Interviewer: How does a small helical binder cover exposed aromatic and aliphatic side chains while satisfying the polar groups among them? That is the problem at this site on a bacterial XRE family transcriptional regulator.

The target sequence is: MTDQAFKSAISQRLKAIRLQRQLSLDETAKLTGVSKAMLGQIERQESSPSISKLWQIAKGLNVSFSSFFSSSLILKSSQDRFQQDPNIELSILFPYSSDSGIEVFELSLTGFHEQHSVAHAVGIIEYVLVLEGVLELFYDDQWHILKAGQGTRFSADQKHIYKAQTDRVRFQNIIYYPPIVQLSQNRET

The starting 65-residue minibinder is: SPLTPDEQRRKDQLARFLADFKAETKALVKAGKLSLEQRQQAQVVYAIMYGRYDDLVELEERRRR

Structure prediction before any mutation:
Amino acid sequence: MTDQAFKSAISQRLKAIRLQRQLSLDETAKLTGVSKAMLGQIERQESSPSISKLWQIAKGLNVSFSSFFSSSLILKSSQDRFQQDPNIELSILFPYSSDSGIEVFELSLTGFHEQHSVAHAVGIIEYVLVLEGVLELFYDDQWHILKAGQGTRFSADQKHIYKAQTDRVRFQNIIYYPPIVQLSQNRET
Amino acid sequence: SPLTPDEQRRKDQLARFLADFKAETKALVKAGKLSLEQRQQAQVVYAIMYGRYDDLVELEERRRR
Repeated sequence: MTDQAFKSAISQRLKAIRLQRQLSLDETAKLTGVSKAMLGQIERQESSPSISKLWQIAKGLNVSFSSFFSSSLILKSSQDRFQQDPNIELSILFPYSSDSGIEVFELSLTGFHEQHSVAHAVGIIEYVLVLEGVLELFYDDQWHILKAGQGTRFSADQKHIYKAQTDRVRFQNIIYYPPIVQLSQNRET
Repeated sequence: SPLTPDEQRRKDQLARFLADFKAETKALVKAGKLSLEQRQQAQVVYAIMYGRYDDLVELEERRRR
């Protein structure tokens, strides 16, 4: 990201999160793996972080990536402008809120789609509730089968796989981001 | 132009962001660096910034009458 308007927004949001959590730049650097110098440059609007750097910062602070871009608003449809997978339909039900630590999506996998996911940050919890069809989930080194009306909870800090066992499956996905304060005090990473 | 210079600058900046963000996100997905949940979060960000861009497009159209 190279735009001045976005430098300002990212700068203000990063500083707000850091100060709300009472973190120094040095403590933030330890949590995120991004140098103190780079974080300082971002906060002073002297450097634009890449998208990859923003993801790294969000992971270290245990916040949703979307928290860097602001505030509640009525989201306009953009799925046909940003669609990355034709076999995944996504609805945003509840955007991330820092006071709850939760965001909620509804997904449909079509065509017996199998979606592999890399591990999320330590402590992130996912809840899945199947609404239509049959979903297979791989986590804790085994497959779990969920029919309509069934749900599960798992630690998303492992590799996991979503597999449609029927031609179509529709489910809700609740993602919980635990408070960072517990992670920053006497914890090893 | 129906937009002020500042409004036009913001519209151009948002258009560049949307293009760059989409390209960078696509590269990260191809590299296997984003989880499904992170891809969902990227779509939220795109929706937010697209809305800001579209507000300026709508304002421009309204002022042309």

Designer: All structures and outcomes here are computed, and none comes from experiment.

Interviewer: Is the binder mutant Gln13Phe predicted to bind less or more avidly than the start?

Designer: More avidly, so it becomes the working design. Gln13, in the first helix, only grazes target Gln4 and Ala5. The new ring lies against target Met1, Thr2, Asp3 and Phe6, probably burying more surface.

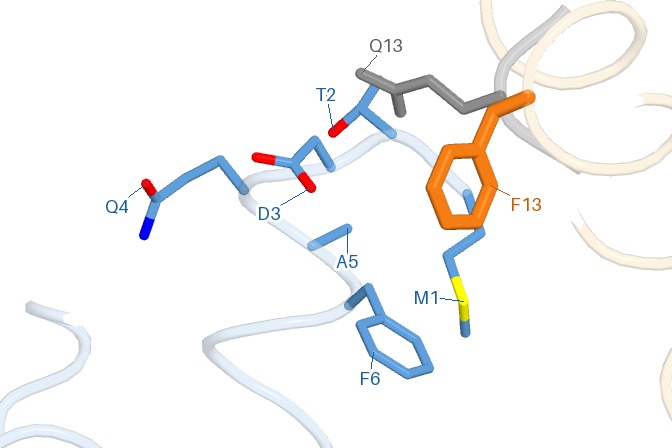
Gln13Phe near target Met1, Asp3 and Phe6, with the old side chain gray, the new one orange and target residues blue. Here and below, any dashes link polar atoms that lie close in one sampled model; the discussion ignores those that don't recur across predictions.

Interviewer: Does Glu24Phe/Thr25Ala leave predicted binding better or worse?

Designer: Far worse, with no reliable placement of the binder. In the first helix, Glu24 touches target Ile51 and hydrogen-bonds to the backbone of target Ser52, while Thr25 meets target Phe82. Phenylalanine cannot make that bond and alanine offers less surface, so either could be responsible.

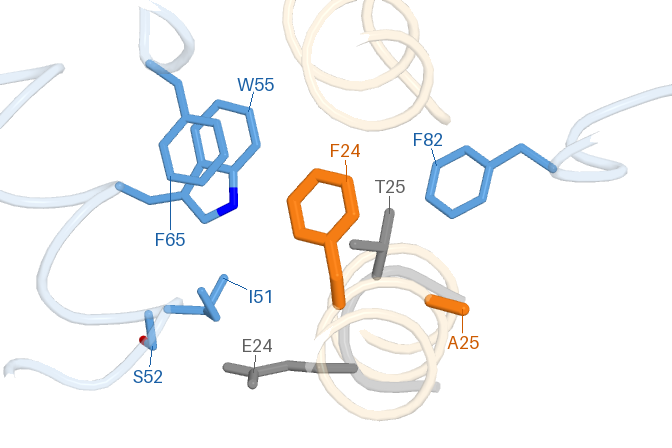
Glu24Phe/Thr25Ala laid onto the earlier pose, near target Ile51, Ser52 and Phe82.

Interviewer: Is Phe21Pro/Leu28Thr tolerated in the model?

Designer: No, predicted affinity falls sharply and the pose becomes uncertain. Phe21 nestles among target Ile51, Phe65 and Phe82, whereas Leu28 just brushes target Trp55. Proline removes the ring and probably disturbs the first helix, though it is not tested alone.

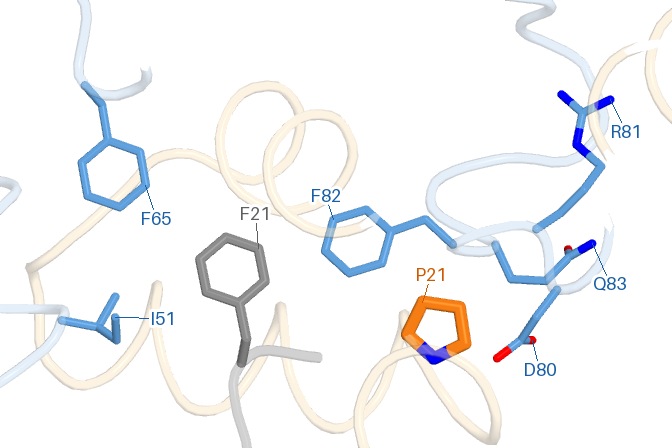
Phe21Pro laid onto the earlier pose, near target Ile51, Phe65 and Phe82.

Interviewer: Should I expect Phe17Ser/Val45Ala to leave binding intact or change it?

Designer: Expect a change for the better, and both carry forward. Phe17 gives up target Phe6, Ile51 and Phe69, and serine finds no steady partner. In the second helix, Ala45 keeps target Phe65 but loses Val45's contacts with target Ser66 and Phe69. Smaller side chains may let the helices settle differently, since the backbone of binder Leu34 now hydrogen-bonds to target Gln115.

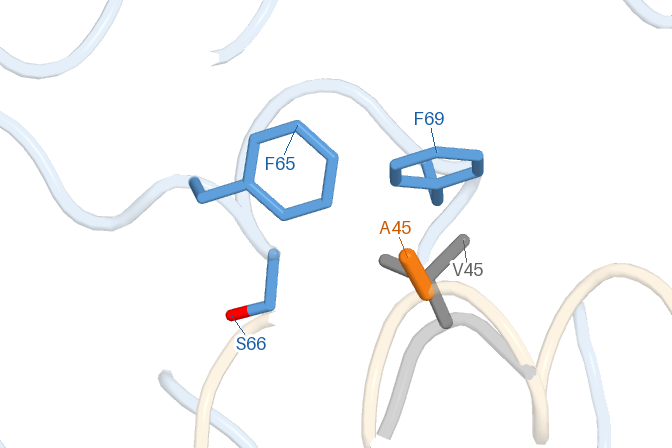
Val45Ala near target Phe65, Ser66 and Phe69.

Interviewer: Is Leu34Phe/Ala47Ile a predicted gain-of-binding mutant?

Designer: No, it loses binding, so the working design stays. Loop position 34 keeps its backbone bond to target Gln115, and Ile47 reaches target Gln79 where alanine touched little. Binder Thr25 and Arg39 lose contacts with target Gln84, so the added bulk may unsettle neighbouring interactions.

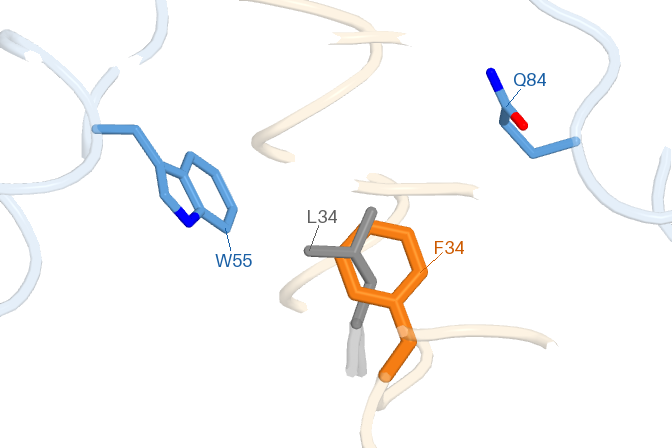
Leu34Phe near target Trp55 and Gln84.

Interviewer: Does Ala42Leu/Glu58Pro tend to improve or spoil modelled binding?

Designer: It spoils it badly, leaving no convincing pose. Ala42 only skims target Gln84, and Glu58 forms a salt bridge with target Lys76. Leucine may not fit, while proline removes the charge and could bend the second helix.

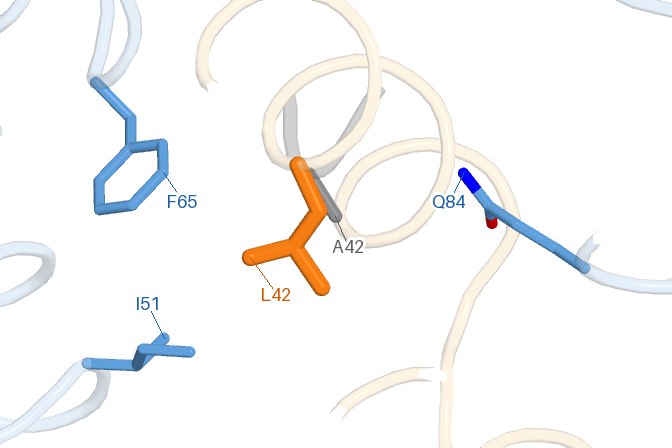
Ala42Leu near target Ile51, Phe65 and Gln84.

Interviewer: Would Phe21Ile bind less or more avidly than the working design?

Designer: Less avidly, by prediction. Isoleucine still touches target Ile51 and Phe82, but binder Glu37 loses its hydrogen bond to target Tyr162. A flat ring may seat the binder better than a branched chain.

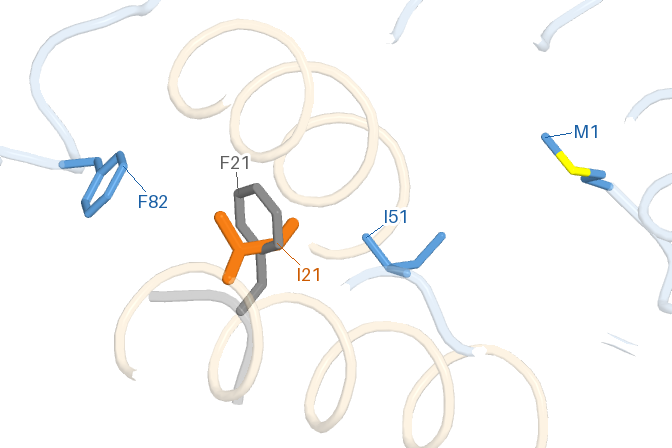
Phe21Ile near target Ile51 and Phe82.

Interviewer: Is predicted binding better or worse with Lys22Asn/Arg39Glu?

Designer: Much worse, and no dependable pose emerges. Lys22 rests against target Phe82. Arg39, in the second helix, pairs with target Asp85, hydrogen-bonds to target Gln115 and touches target Ile88. Glutamate would face a like charge, a plausible cause, although the shorter Asn22 may contribute.

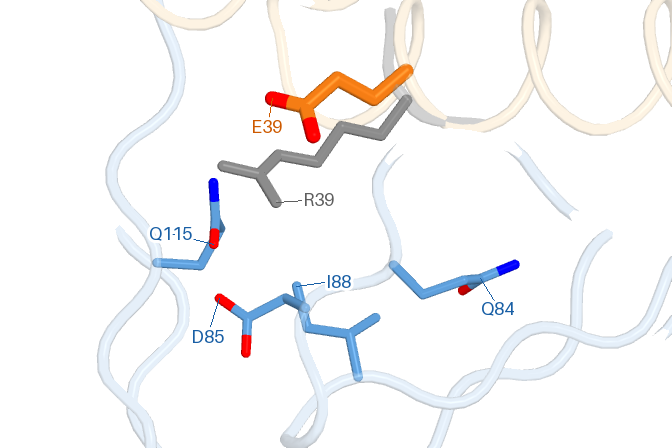
Arg39Glu near target Asp85, Ile88 and Gln115.

Interviewer: Is Arg10Phe/Gln43His tolerated without loss of affinity?

Designer: Yes, predicted affinity even improves, making this the working design. Arg10 touches only target Asp3, while Phe10 also covers target Met1, Thr2 and Phe6. His43 keeps Gln43's packing against target Phe82 and Leu90 but drops its hydrogen bonds. Binder Ser17 also gains a bond to the backbone of target Ile51. Broader packing may explain the gain, but the credit belongs to the pair.

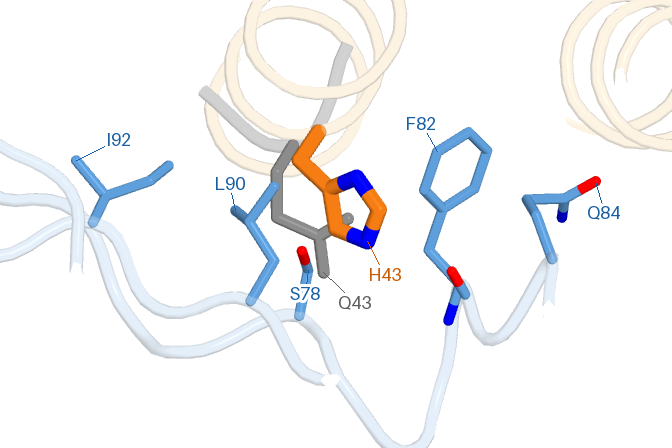
Gln43His near target Phe82, Gln84 and Leu90.

Interviewer: Should Thr25Trp/Leu28Asn preserve binding or alter it?

Designer: The prediction is a change for the worse. Trp25 touches target Trp55 and Phe82, as threonine does, but loses the hydrogen bond to target Gln84. Asn28 largely gives up leucine's contact with target Trp55. The larger ring apparently cannot offset those losses.

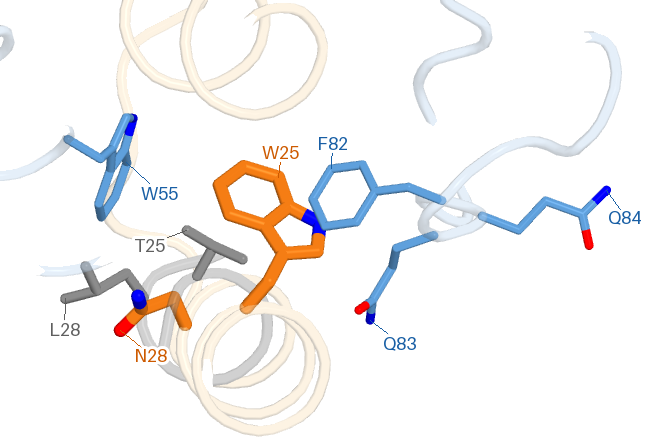
Thr25Trp/Leu28Asn near target Trp55, Phe82 and Gln84.

Interviewer: Does Tyr50Lys count as a gain-of-binding mutant?

Designer: No, the predicted loss is large. Tyr50, in the second helix, lies against target Arg81 and hydrogen-bonds to it. Lysine does neither and scarcely reaches target Asp80. An aromatic ring with a hydroxyl probably suits that arginine better than another positive charge.

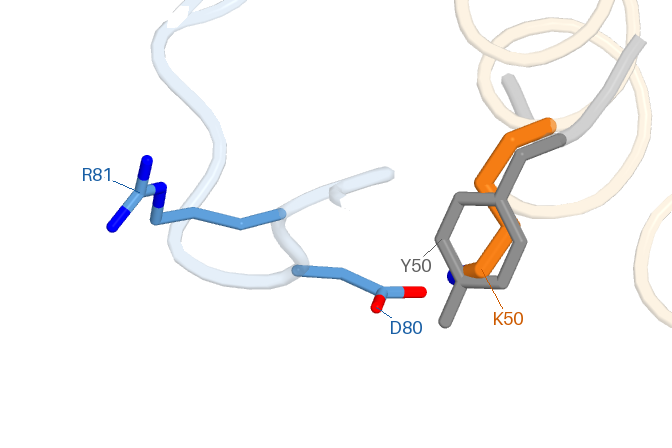
Tyr50Lys near target Asp80 and Arg81.

Interviewer: Does the model have Gln38Asp/Ala42Arg improving or spoiling binding?

Designer: Spoiling it severely, with no trustworthy pose. Gln38 touches target Lys59, and Ala42 now sits against target Trp55 and Phe82. Arginine may crowd that spot, as leucine may have, but neither is tested alone.

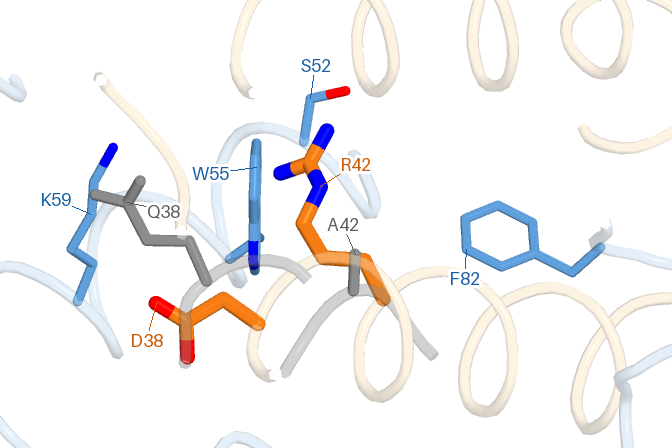
Gln38Asp/Ala42Arg near target Trp55, Lys59 and Phe82.

Interviewer: Is Gln38Asp/Ala47Tyr expected to bind less or more avidly?

Designer: Far less avidly, again without a settled pose. Ala47 lies at the fringe of target Lys76, Ser78 and Ile92, where tyrosine may lack room. Aspartate is shared with the previous mutant and could also be the cause, despite the nearby target Lys59.

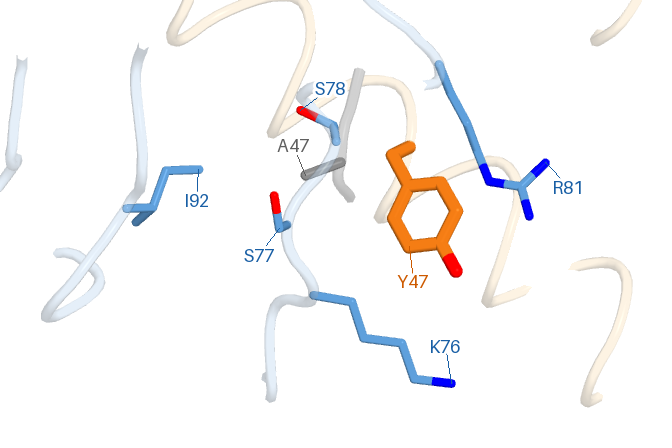
Ala47Tyr laid onto the earlier pose, near target Lys76, Ser78 and Ile92.

Interviewer: Does Phe10Asn/Gln40Ile make modelled binding better or worse?

Designer: Far worse, and the binder shifts. Asn10 gives up the ring's coverage of the target's N-terminus, just grazing Asp3. In the second helix, Ile40 keeps target Leu90 and Phe105 and adds Leu107, but loses glutamine's hydrogen bond to target Asn173. Either loss could matter.

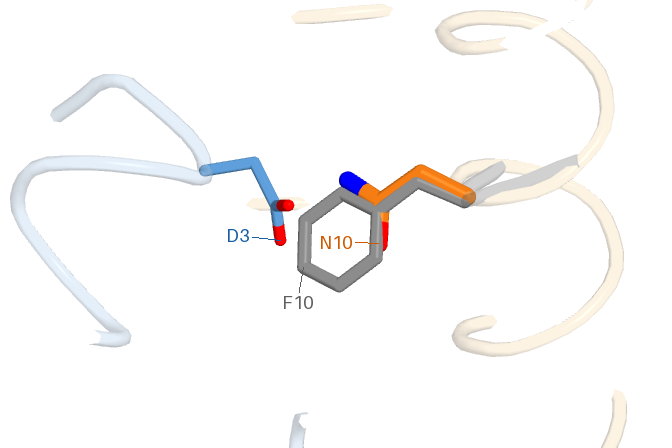
Phe10Asn near target Asp3, with the old binder laid onto the new pose.

Interviewer: Is Lys22Arg/Gln40Pro tolerated?

Designer: No, predicted affinity drops steeply and the placement is unreliable. Lys22 touches target Phe82 and hydrogen-bonds to the backbone of target Arg81, roles arginine might fill. Proline seems the likelier culprit, since it cannot replace Gln40's bond and strains helices.

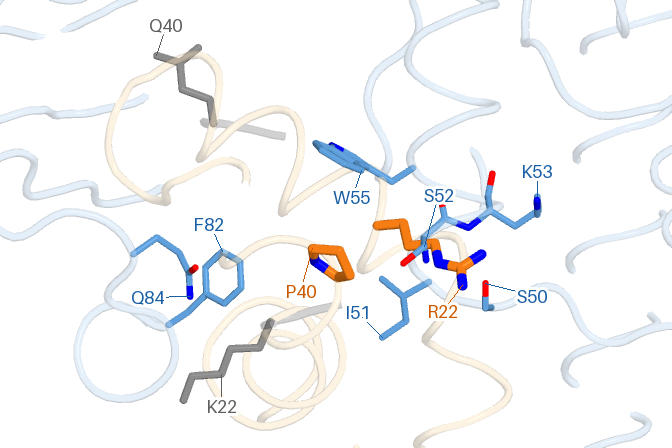
Lys22Arg/Gln40Pro laid onto the earlier pose, near target Trp55, Phe82 and Gln84.

Interviewer: Which design is best overall?

Designer: The one carrying Arg10Phe/Gln13Phe/Phe17Ser/Gln43His/Val45Ala. It is predicted to bind far better than the start, with a confidently modelled interface.

Its sequence is: SPLTPDEQRFKDFLARSLADFKAETKALVKAGKLSLEQRQQAHVAYAIMYGRYDDLVELEERRRR

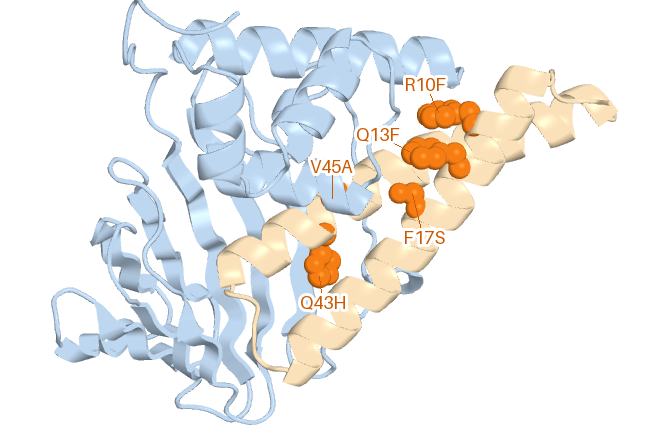
The final complex, target pale blue and binder pale orange, with side chains that differ from the start as orange spheres.

Interviewer: What does this target want from a binder?

Designer: The predictions favor aromatic rings at binder positions 10 and 13 toward the target's N-terminal end, at 21 against target Ile51 and Phe82, and at 50 beside target Arg81. Single changes support Phe13, Phe21 and Tyr50, while the evidence at other altered positions comes from pairs.

They also favor small side chains at binder positions 17, 42, 45 and 47, and polar ones with specific partners: Glu24 with target Ser52, Thr25 with Gln84, Arg39 with Asp85, and Gln40 with Asn173. Untested binder residues carry much of the remaining interface, with Glu37 and Gln41 making hydrogen bonds and Leu36, Val44, Ile48 and Met49 covering hydrophobic surface.

The predictions argue against proline within the helices, like charges facing target Asp85 or Arg81, and bulk added where a small residue already fits.